Researcher: The surface this minibinder covers is mainly one helix, with a neighbouring strand and loops, on an anti-sigma factor from an unclassified Phenylobacterium.

The target, possibly a single domain, is: MSTTPANDDARPKGRVNISDQDLEAYVADRLGAGRRLEVEGFLACNPDLAARVMTERHRRGRRQGGFQAGLLRPSWGRVAAAGVAACVMSAAVGWHAAAQPPVTAHWREADGDAAPRYVEDALESRLAARVRAVMVSQTDTPVLDAAEVERALKVRIPRLPEGWRVVDAQIYPSDDGPALNVIVTTALGGRLHLFVVKANASVSASPVLARNGRDAVAYWERGASAYVLLADSPGVDLLQEARTLARSG

The 66-residue starting binder is: SDEERRLLKIALSLYRSRPPDRDPDSFAHSVADAAAQVDPELGRAFRAFIRRHPPGAFEELFRRLA

A model of the two together, with the target as the first chain:
């Protein structure tokens, strides 16, 4: 059934249509956006190859300033530049986190089952956003290009309900790869964080709550994407808002 | 360690790909100061992390990852 040829499943790890020339073009900022994102996604899934690529970049790109730190960054908007850097950094972080348990001991559903570990990454991304908010040099990015993020992260971003506004959109280097953290205000003025990351399985799951003491989060999965919804303001019905988002994706 | 991984993820999410006038050690101290305003325990964790690593460790790390 799902044993059909590899083109029905997750992209094969040994797919080597990414050439050294592609990698050199990537370093020189000469790839189109689609190909660049494919290269980054491929490297995030192939850490041994990524290490070889980084070694080759080090040898070639540092000889004569033919590779400039920030060459890719000055030619991009803040969201695009942050996305590329986070993809590379998430591959390195994910490699170091490979021995971590797949669930969190501290966050539990009503039936007692432990929530997936990406719930902790979502909470960490909210903590990072709080640190970011007090740093003078860090500014909000109130723009979300859903198509760009979906291509870069291989996720689906839910359609935001009418009246919701994006406050800030950032890429977070989660243990499961680069994730989107977007802060929104709802039509009623509530403030939420939506965390989106690639999931390991293609099995959809309806939104549920997980709790740790008095704190709660909602999370769900659809296709190859996992979602976590966190409240920053009181009075938000997290499960209802999560259900609304899950229907739109 | 889990704590170091968590601190690294937070710091990386805040790293600007090309800070025009900042070295990585100055950036790391700015993160620690900001973290302390949010949660004093987080601030202490970042300062301990910075102390455990030799001067220039953040510069090397960010250069490799940037």
């Amino acid at each position: 059934m799902s044993t059909t040829p590899a083109n029905d499943d997750a992209r094969p790890k040994g797919r080597v249509n990414i050439s050294d020339q592609d990698l050199e073009a990537y370093v020189a900022d000469r790839l189109g956006a689609g190909r660049r994102l494919e290269v980054e996604g491929f490297l995030a899934c192939n850490p041994d190859l990524a290490a070889r690529v980084m070694t080759e970049r080090h040898r070639r790109g540092r000889r004569q300033g033919g590779f400039q730190a920030g060459l890719l960054r000055p030619s991009w908007g803040r969201v695009a530049a942050a996305g590329v850097a986070a993809c590379v950094m998430s591959a390195a972080v994910g490699w170091h986190a490979a021995a971590q348990p797949p669930v969190t001991a501290h966050w539990r559903e009503a039936d007692g089952d432990a929530a997936p570990r990406y719930v902790e990454d979502a909470l960490e991304s909210r903590l990072a956003a709080r640190v970011r908010a007090v740093m003078v040099s860090q500014t909000d990015t109130p723009v979300l290009d859903a198509a760009e993020v979906e291509r870069a992260l291989k996720v689906r971003i839910p359609r935001l309900p009418e009246g919701w506004r994006v406050v800030d959109a950032q890429i977070y280097p989660s243990d499961d790869g680069p994730a989107l953290n977007v802060i929104v205000t709802t039509a009623l003025g509530g403030r939420l964080h939506l965390f989106v990351v690639k999931a390991n399985a293609s099995v959809s799951a309806s939104p549920v709550l997980a709790r740790n003491g008095r704190d709660a989060v909602a999370y769900w999965e659809r296709g190859a994407s996992a979602y976590v919804l966190l409240a920053d303001s009181p009075g938000v019905d997290l499960l209802q808002e999560a259900r609304t988002l899950a229907r739109s994706g | 360690s889990d704590e170091e991984r968590r601190l690294l993820k937070i710091a990386l999410s805040l790293y600007r790909s090309r800070p025009p006038d900042r070295d990585p050690d100055s950036f790391a101290h700015s993160v620690a100061d900001a973290a302390a305003q949010v949660d004093p325990e987080l601030g202490r964790a970042f300062r301990a992390f910075i102390r455990r690593h030799p001067p220039g460790a953040f510069e090397e790390l960010f250069r490799r990852l940037a």

Modeller: All structures and binding effects here are computed predictions, not measurements. On the binder's first helix, K9 forms salt bridges with target D121, E124 and D175, while I10 and L14 lie along the target helix. The second helix covers target R130, V131, V134 and M135. Each variant is made from, and compared with, the incumbent, the best design so far.

Researcher: Is binding better after L12I+L14Y, or not?

Modeller: It is predicted to be far worse. In the first helix, L12 grazes target M89 and P173, while L14 rests against target V131 and R132, with a backbone hydrogen bond to Q138. The variant has no reliable pose. Tyrosine may be too bulky there, but neither change is isolated.

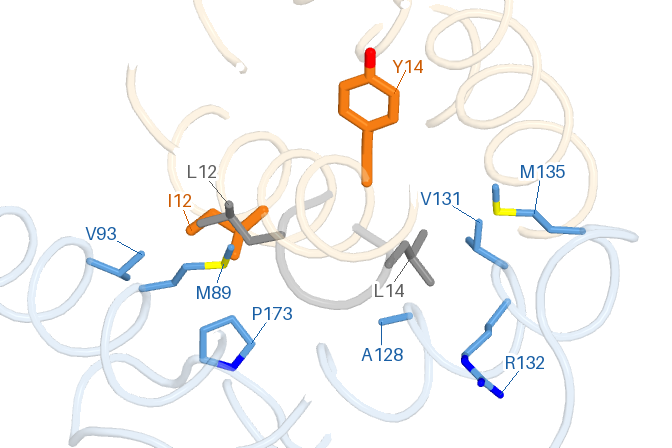
L12I+L14Y overlaid on the earlier pose, with old side chains gray, new ones orange and target residues, including M89, V131 and R132, blue. Throughout, dashed lines are the polar contacts of just the one model drawn; the text follows the consensus of the predictions, so the two can differ.

Researcher: Does I10W+L14P give the target a stronger partner?

Modeller: No, a far weaker one is predicted, with no dependable placement. Binder I10 originally sits against target L127 and A128. Tryptophan may crowd that spot, and proline may distort the first helix.

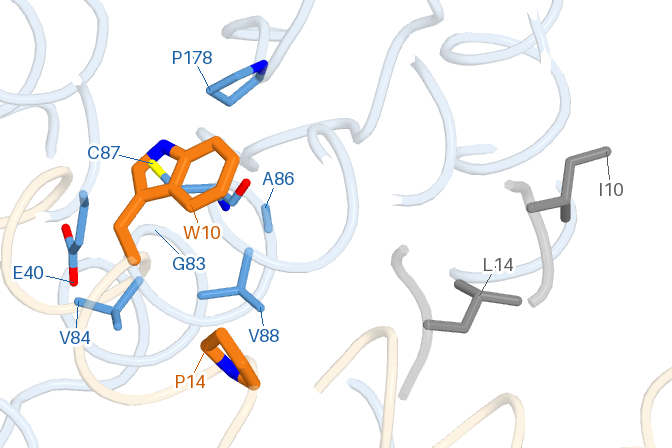
I10W+L14P overlaid on the earlier pose, with target E40, V84 and C87.

Researcher: Does K9I+R18P improve affinity?

Modeller: No, predicted affinity drops. Binder I9 still touches target P173 but loses all of lysine's salt bridges, and loop position 18 makes no lasting contact either way. The pose shifts and binder R5 pairs with target E124, apparently without compensating. The lost lysine charge is a likely cause, though proline could contribute.

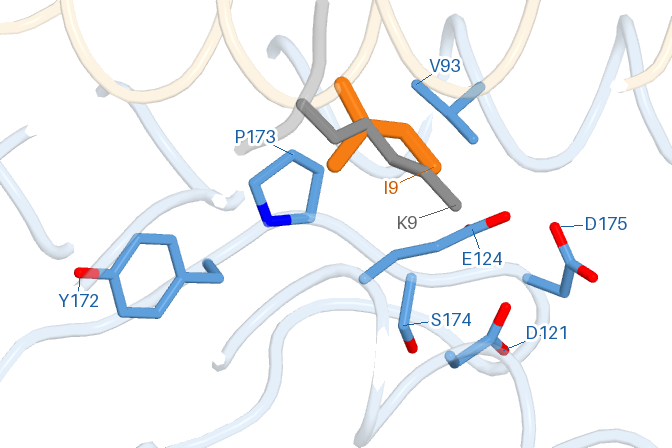
K9I with target D121, E124, P173 and D175.

Researcher: Does the I10Y+A35Y variant enhance binding?

Modeller: No, it greatly reduces modelled binding, and no credible complex emerges. Binder I10 meets target L127 and A128, while second-helix A35 brushes target V131. Two aromatic rings may not fit against that helix.

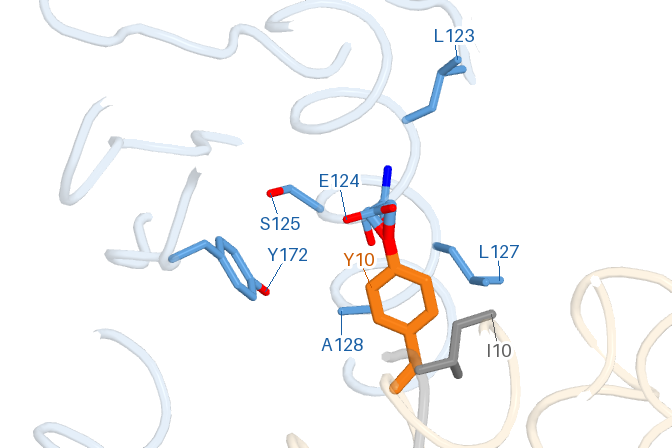
I10Y with target E124, L127 and A128.

Researcher: Would L14K+A66L count as affinity maturation?

Modeller: No, it sharply erodes predicted affinity, leaving the pose uncertain. The binder's terminal A66 has no stable contact to lose, so suspicion falls on lysine, which would bring positive charge beside the target's hydrophobic V131 and positive R132.

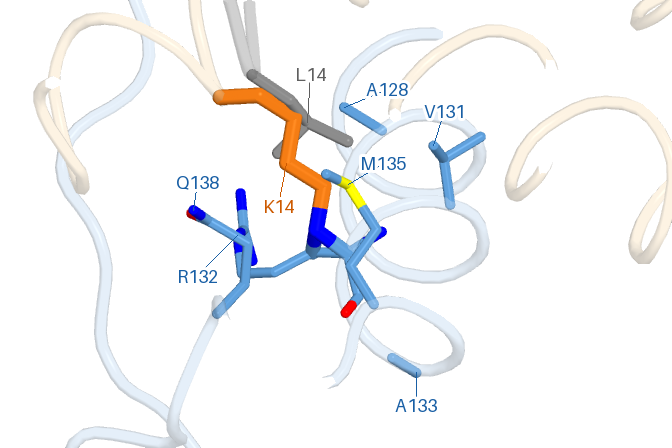
L14K with target V131, R132 and Q138.

Researcher: Is binding better after S13A+A34L?

Modeller: No, it is computed to be much worse, without a trustworthy pose. First-helix S13 lies against target Y172 and P173, and second-helix A34 against target M135. Losing the hydroxyl or adding bulk could each spoil a close fit.

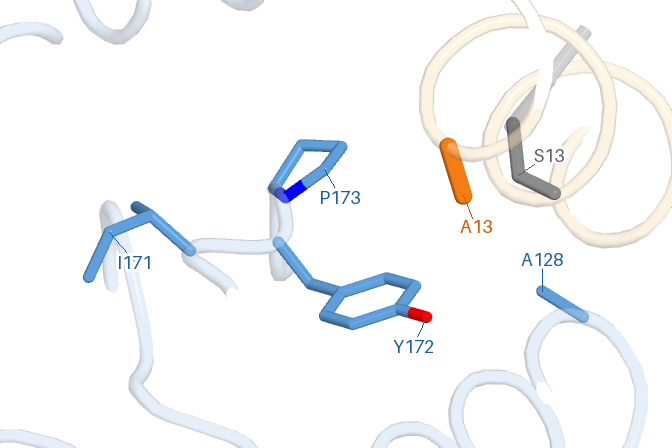
S13A with target Y172 and P173.

Researcher: Does S17D+R18N make a stronger partner than the incumbent?

Modeller: No, a roughly equivalent one is predicted. Neither original residue holds the target steadily. In a shifted pose, D17, ending the first helix, forms a salt bridge with target R132, binder N18 skims target S137 and Q138, and binder L8 meets target M89. Extra contacts do not guarantee a gain, and the starting design stays.

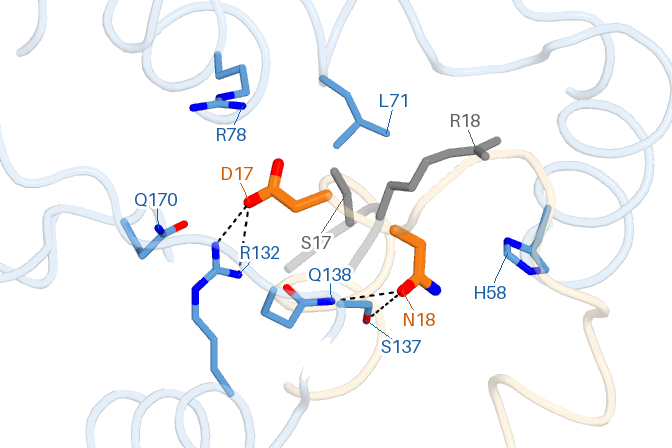
S17D+R18N with target R132, S137 and Q138.

Researcher: Does L14W+S17E improve affinity?

Modeller: No, expected affinity drops steeply, and the binder cannot be placed reliably. Since the previous variant tolerates an acid at binder position 17, the likelier problem is tryptophan's bulk where leucine fits against target V131 and R132.

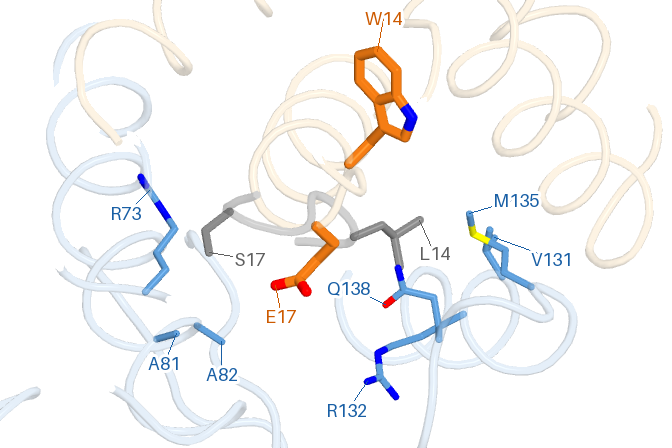
L14W+S17E overlaid on the earlier pose, with target V131, R132 and Q138.

Researcher: Does the R16A+R63A variant enhance binding?

Modeller: Yes, it enhances predicted binding and becomes the incumbent. Neither arginine has a steady partner. With the pose shifted, first-helix A16 nestles against target A82, while fourth-helix A63 stays unengaged. A small side chain may allow a closer approach, and less positive charge may suit this arginine-rich target, but the two changes' effects cannot be separated.

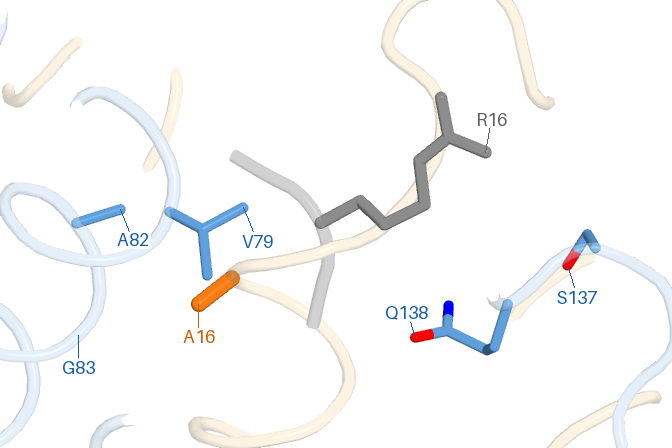
R16A with target V79, A82 and G83.

Researcher: Would F27L+R52A mature affinity?

Modeller: No, it severely erodes computed affinity. Second-helix F27 leans on target M135, which leucine hardly reaches. Third-helix position 52 has no lasting contact before or after. Lost aromatic packing is a plausible cause, though R52A may also matter.

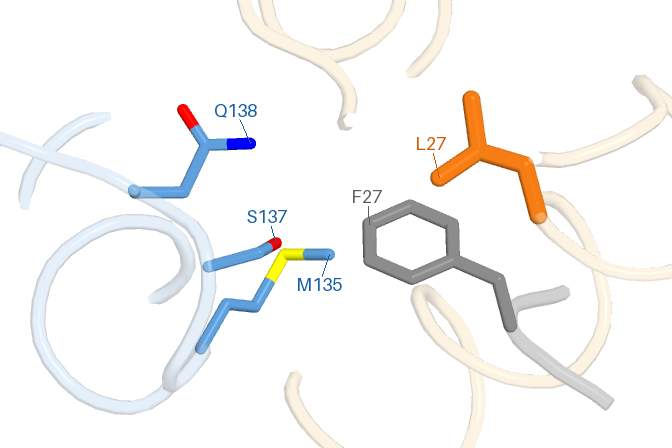
F27L with target M135, S137 and Q138.

Researcher: Is binding better after S17G+Q37E, or not?

Modeller: Better, the predictions say, and both changes carry forward. In the design carrying R16A+R63A, binder S17 hydrogen-bonds to target R132 and Q138; glycine keeps only the backbone bond to Q138. Second-helix position 37 grazes target V134 either way. The pose shifts and binder A35 settles onto target V131. That repacking may help, but neither change can take sole credit.

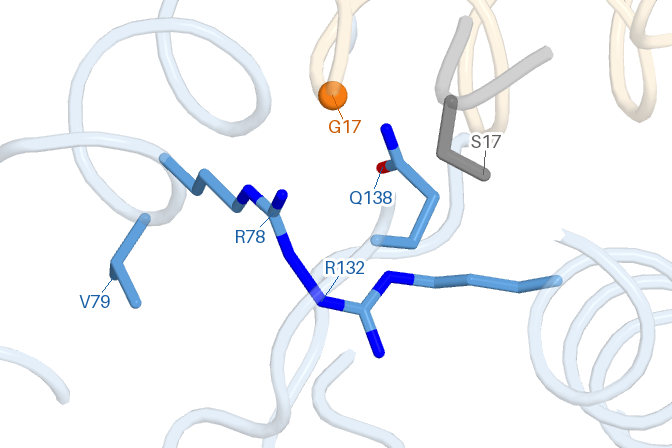
S17G with target R132 and Q138.

Researcher: Does R22E+A66R give the target a stronger partner?

Modeller: No, a much weaker one is expected. Binder loop position 22 loses its faint touch on target S137, and R66, like the alanine, finds no steady partner. The shifted binder gains contacts with target S137 and Q138 through P19 and L14, but K9 leaves target S174 and A35 leaves target V131. The contacts don't explain the shift.

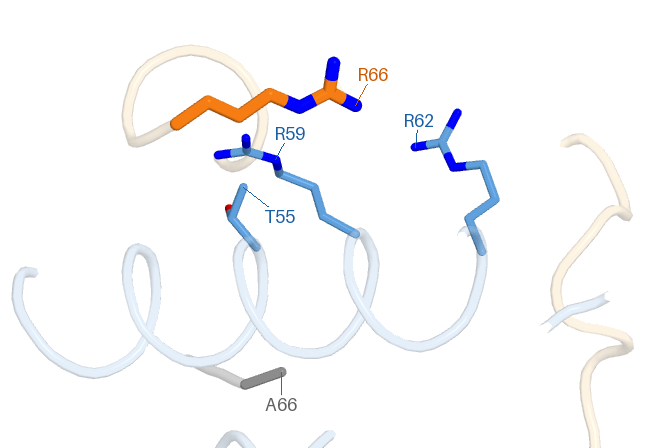
A66R with target T55, R59 and R62, the old binder overlaid on the new pose.

Researcher: Does L8K+L14W improve affinity?

Modeller: No, predicted affinity falls sharply, with no convincing pose. In the incumbent's first helix, L8 contacts target M89, and L14 contacts target A128, V131 and R132. Charge at one site and bulk at the other probably disrupt this hydrophobic packing.

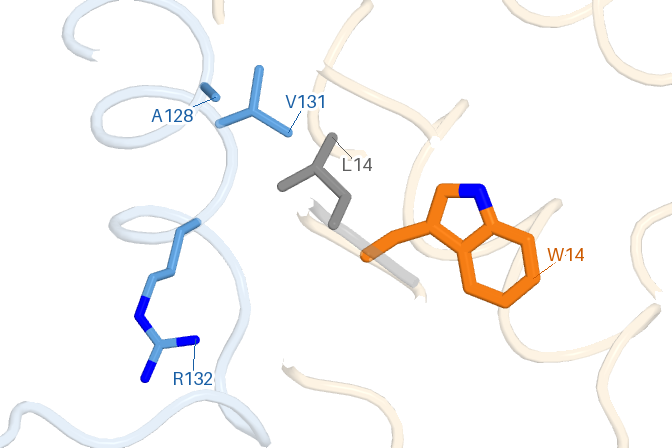
L14W with target A128, V131 and R132.

Researcher: Does the G17D+H53Q variant enhance binding?

Modeller: No, modelled binding is greatly reduced. Binder position 17 trades its backbone bond to target Q138 for a salt bridge with target R73 and a hydrogen bond to Q170. Binder loop position 53 loses target A51. Despite new packing elsewhere, the shifted pose breaks binder R6's salt bridge to target E124 and the packing on target S174 and V131. Aspartate at 17 is tolerated in an earlier variant, so the cost may reflect this background or H53Q.

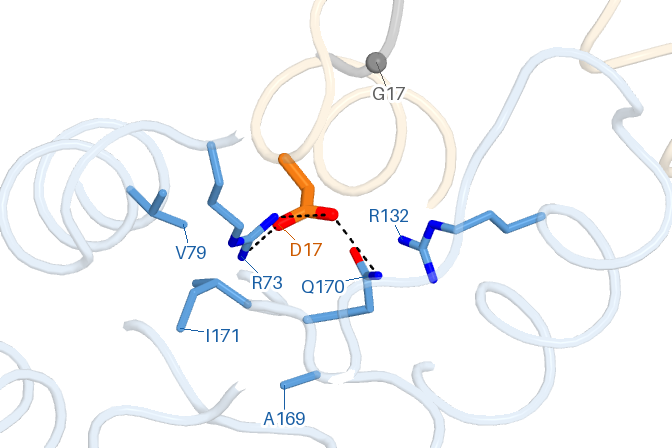
G17D with target R73, R132 and Q170, the old binder overlaid on the new pose.

Researcher: Would E3F+A66Q be affinity-maturing?

Modeller: No, predicted affinity stays about flat, so the incumbent remains. First-helix position 3 is unengaged before and after. In a shifted pose, binder Q66 newly reaches target G77 and R78, without evident benefit.

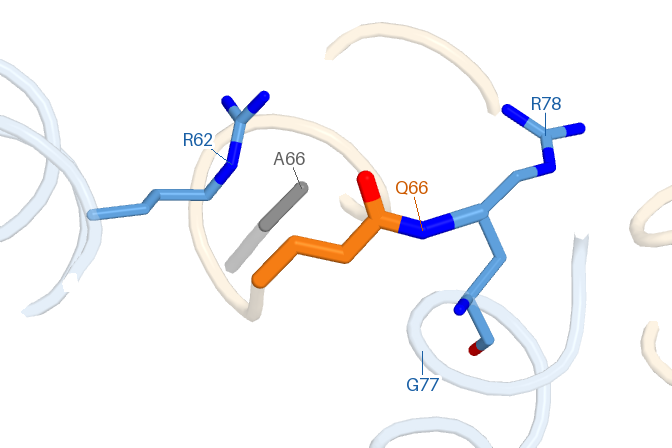
A66Q with target G77 and R78, the old binder overlaid on the new pose.

Researcher: Is binding better after S30M+E59R?

Modeller: No, it is predicted to be far worse. Second-helix S30 brushes target M135, and methionine adds only a light touch on target S137. Fourth-helix position 59 has no stable contact either way. The pose moves, but these contacts leave the loss unexplained.

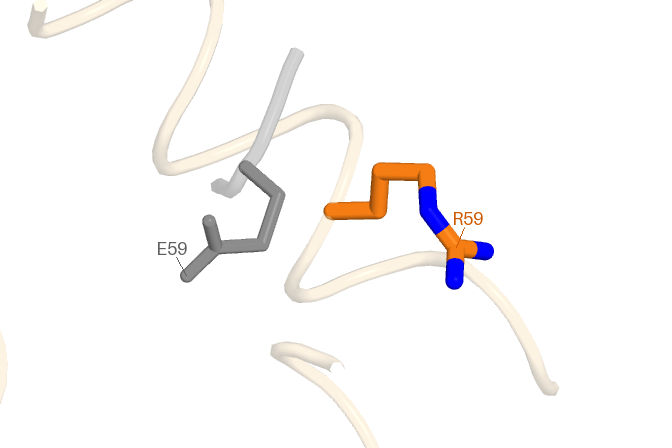
E59R, the old binder overlaid on the new pose, with no target residue near enough to draw.

Researcher: Which design is best overall?

Modeller: The one carrying R16A+S17G+Q37E+R63A. It is predicted to bind far better than the start, with a confidently modelled interface.

Its sequence is: SDEERRLLKIALSLYAGRPPDRDPDSFAHSVADAAAEVDPELGRAFRAFIRRHPPGAFEELFARLA

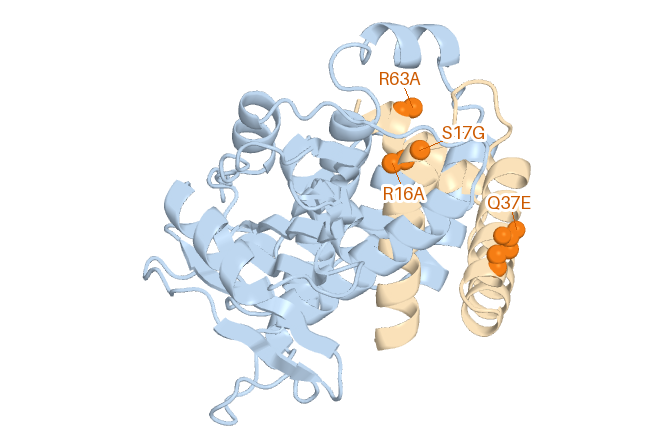
The final complex, with the target pale blue, the binder pale orange and side chains that differ from the start as orange spheres.

Researcher: What does this target want from a binder?

Modeller: The predictions favor a positive side chain at binder position 9, facing target D121 and D175, supported by binder R5 and R6 pairing with target D175 and E124. They favor closely fitted hydrophobic packing: L14 on target A128, V131 and R132, aromatic F27 on target M135, small A34 and A35 on target M135 and V131, and L8 on target M89. Binder H53 and the fourth helix extend the interface, with R64 pairing with target E40.

Small residues at binder positions 16 and 17 are favored, alongside E37 and A63, though the changes come in pairs and individual preferences remain inferences. The predictions argue against aromatics, lysine or proline at binder position 14, aromatics at 10, extra bulk at 34 or 35, and removing the charge at 9 or the ring at 27.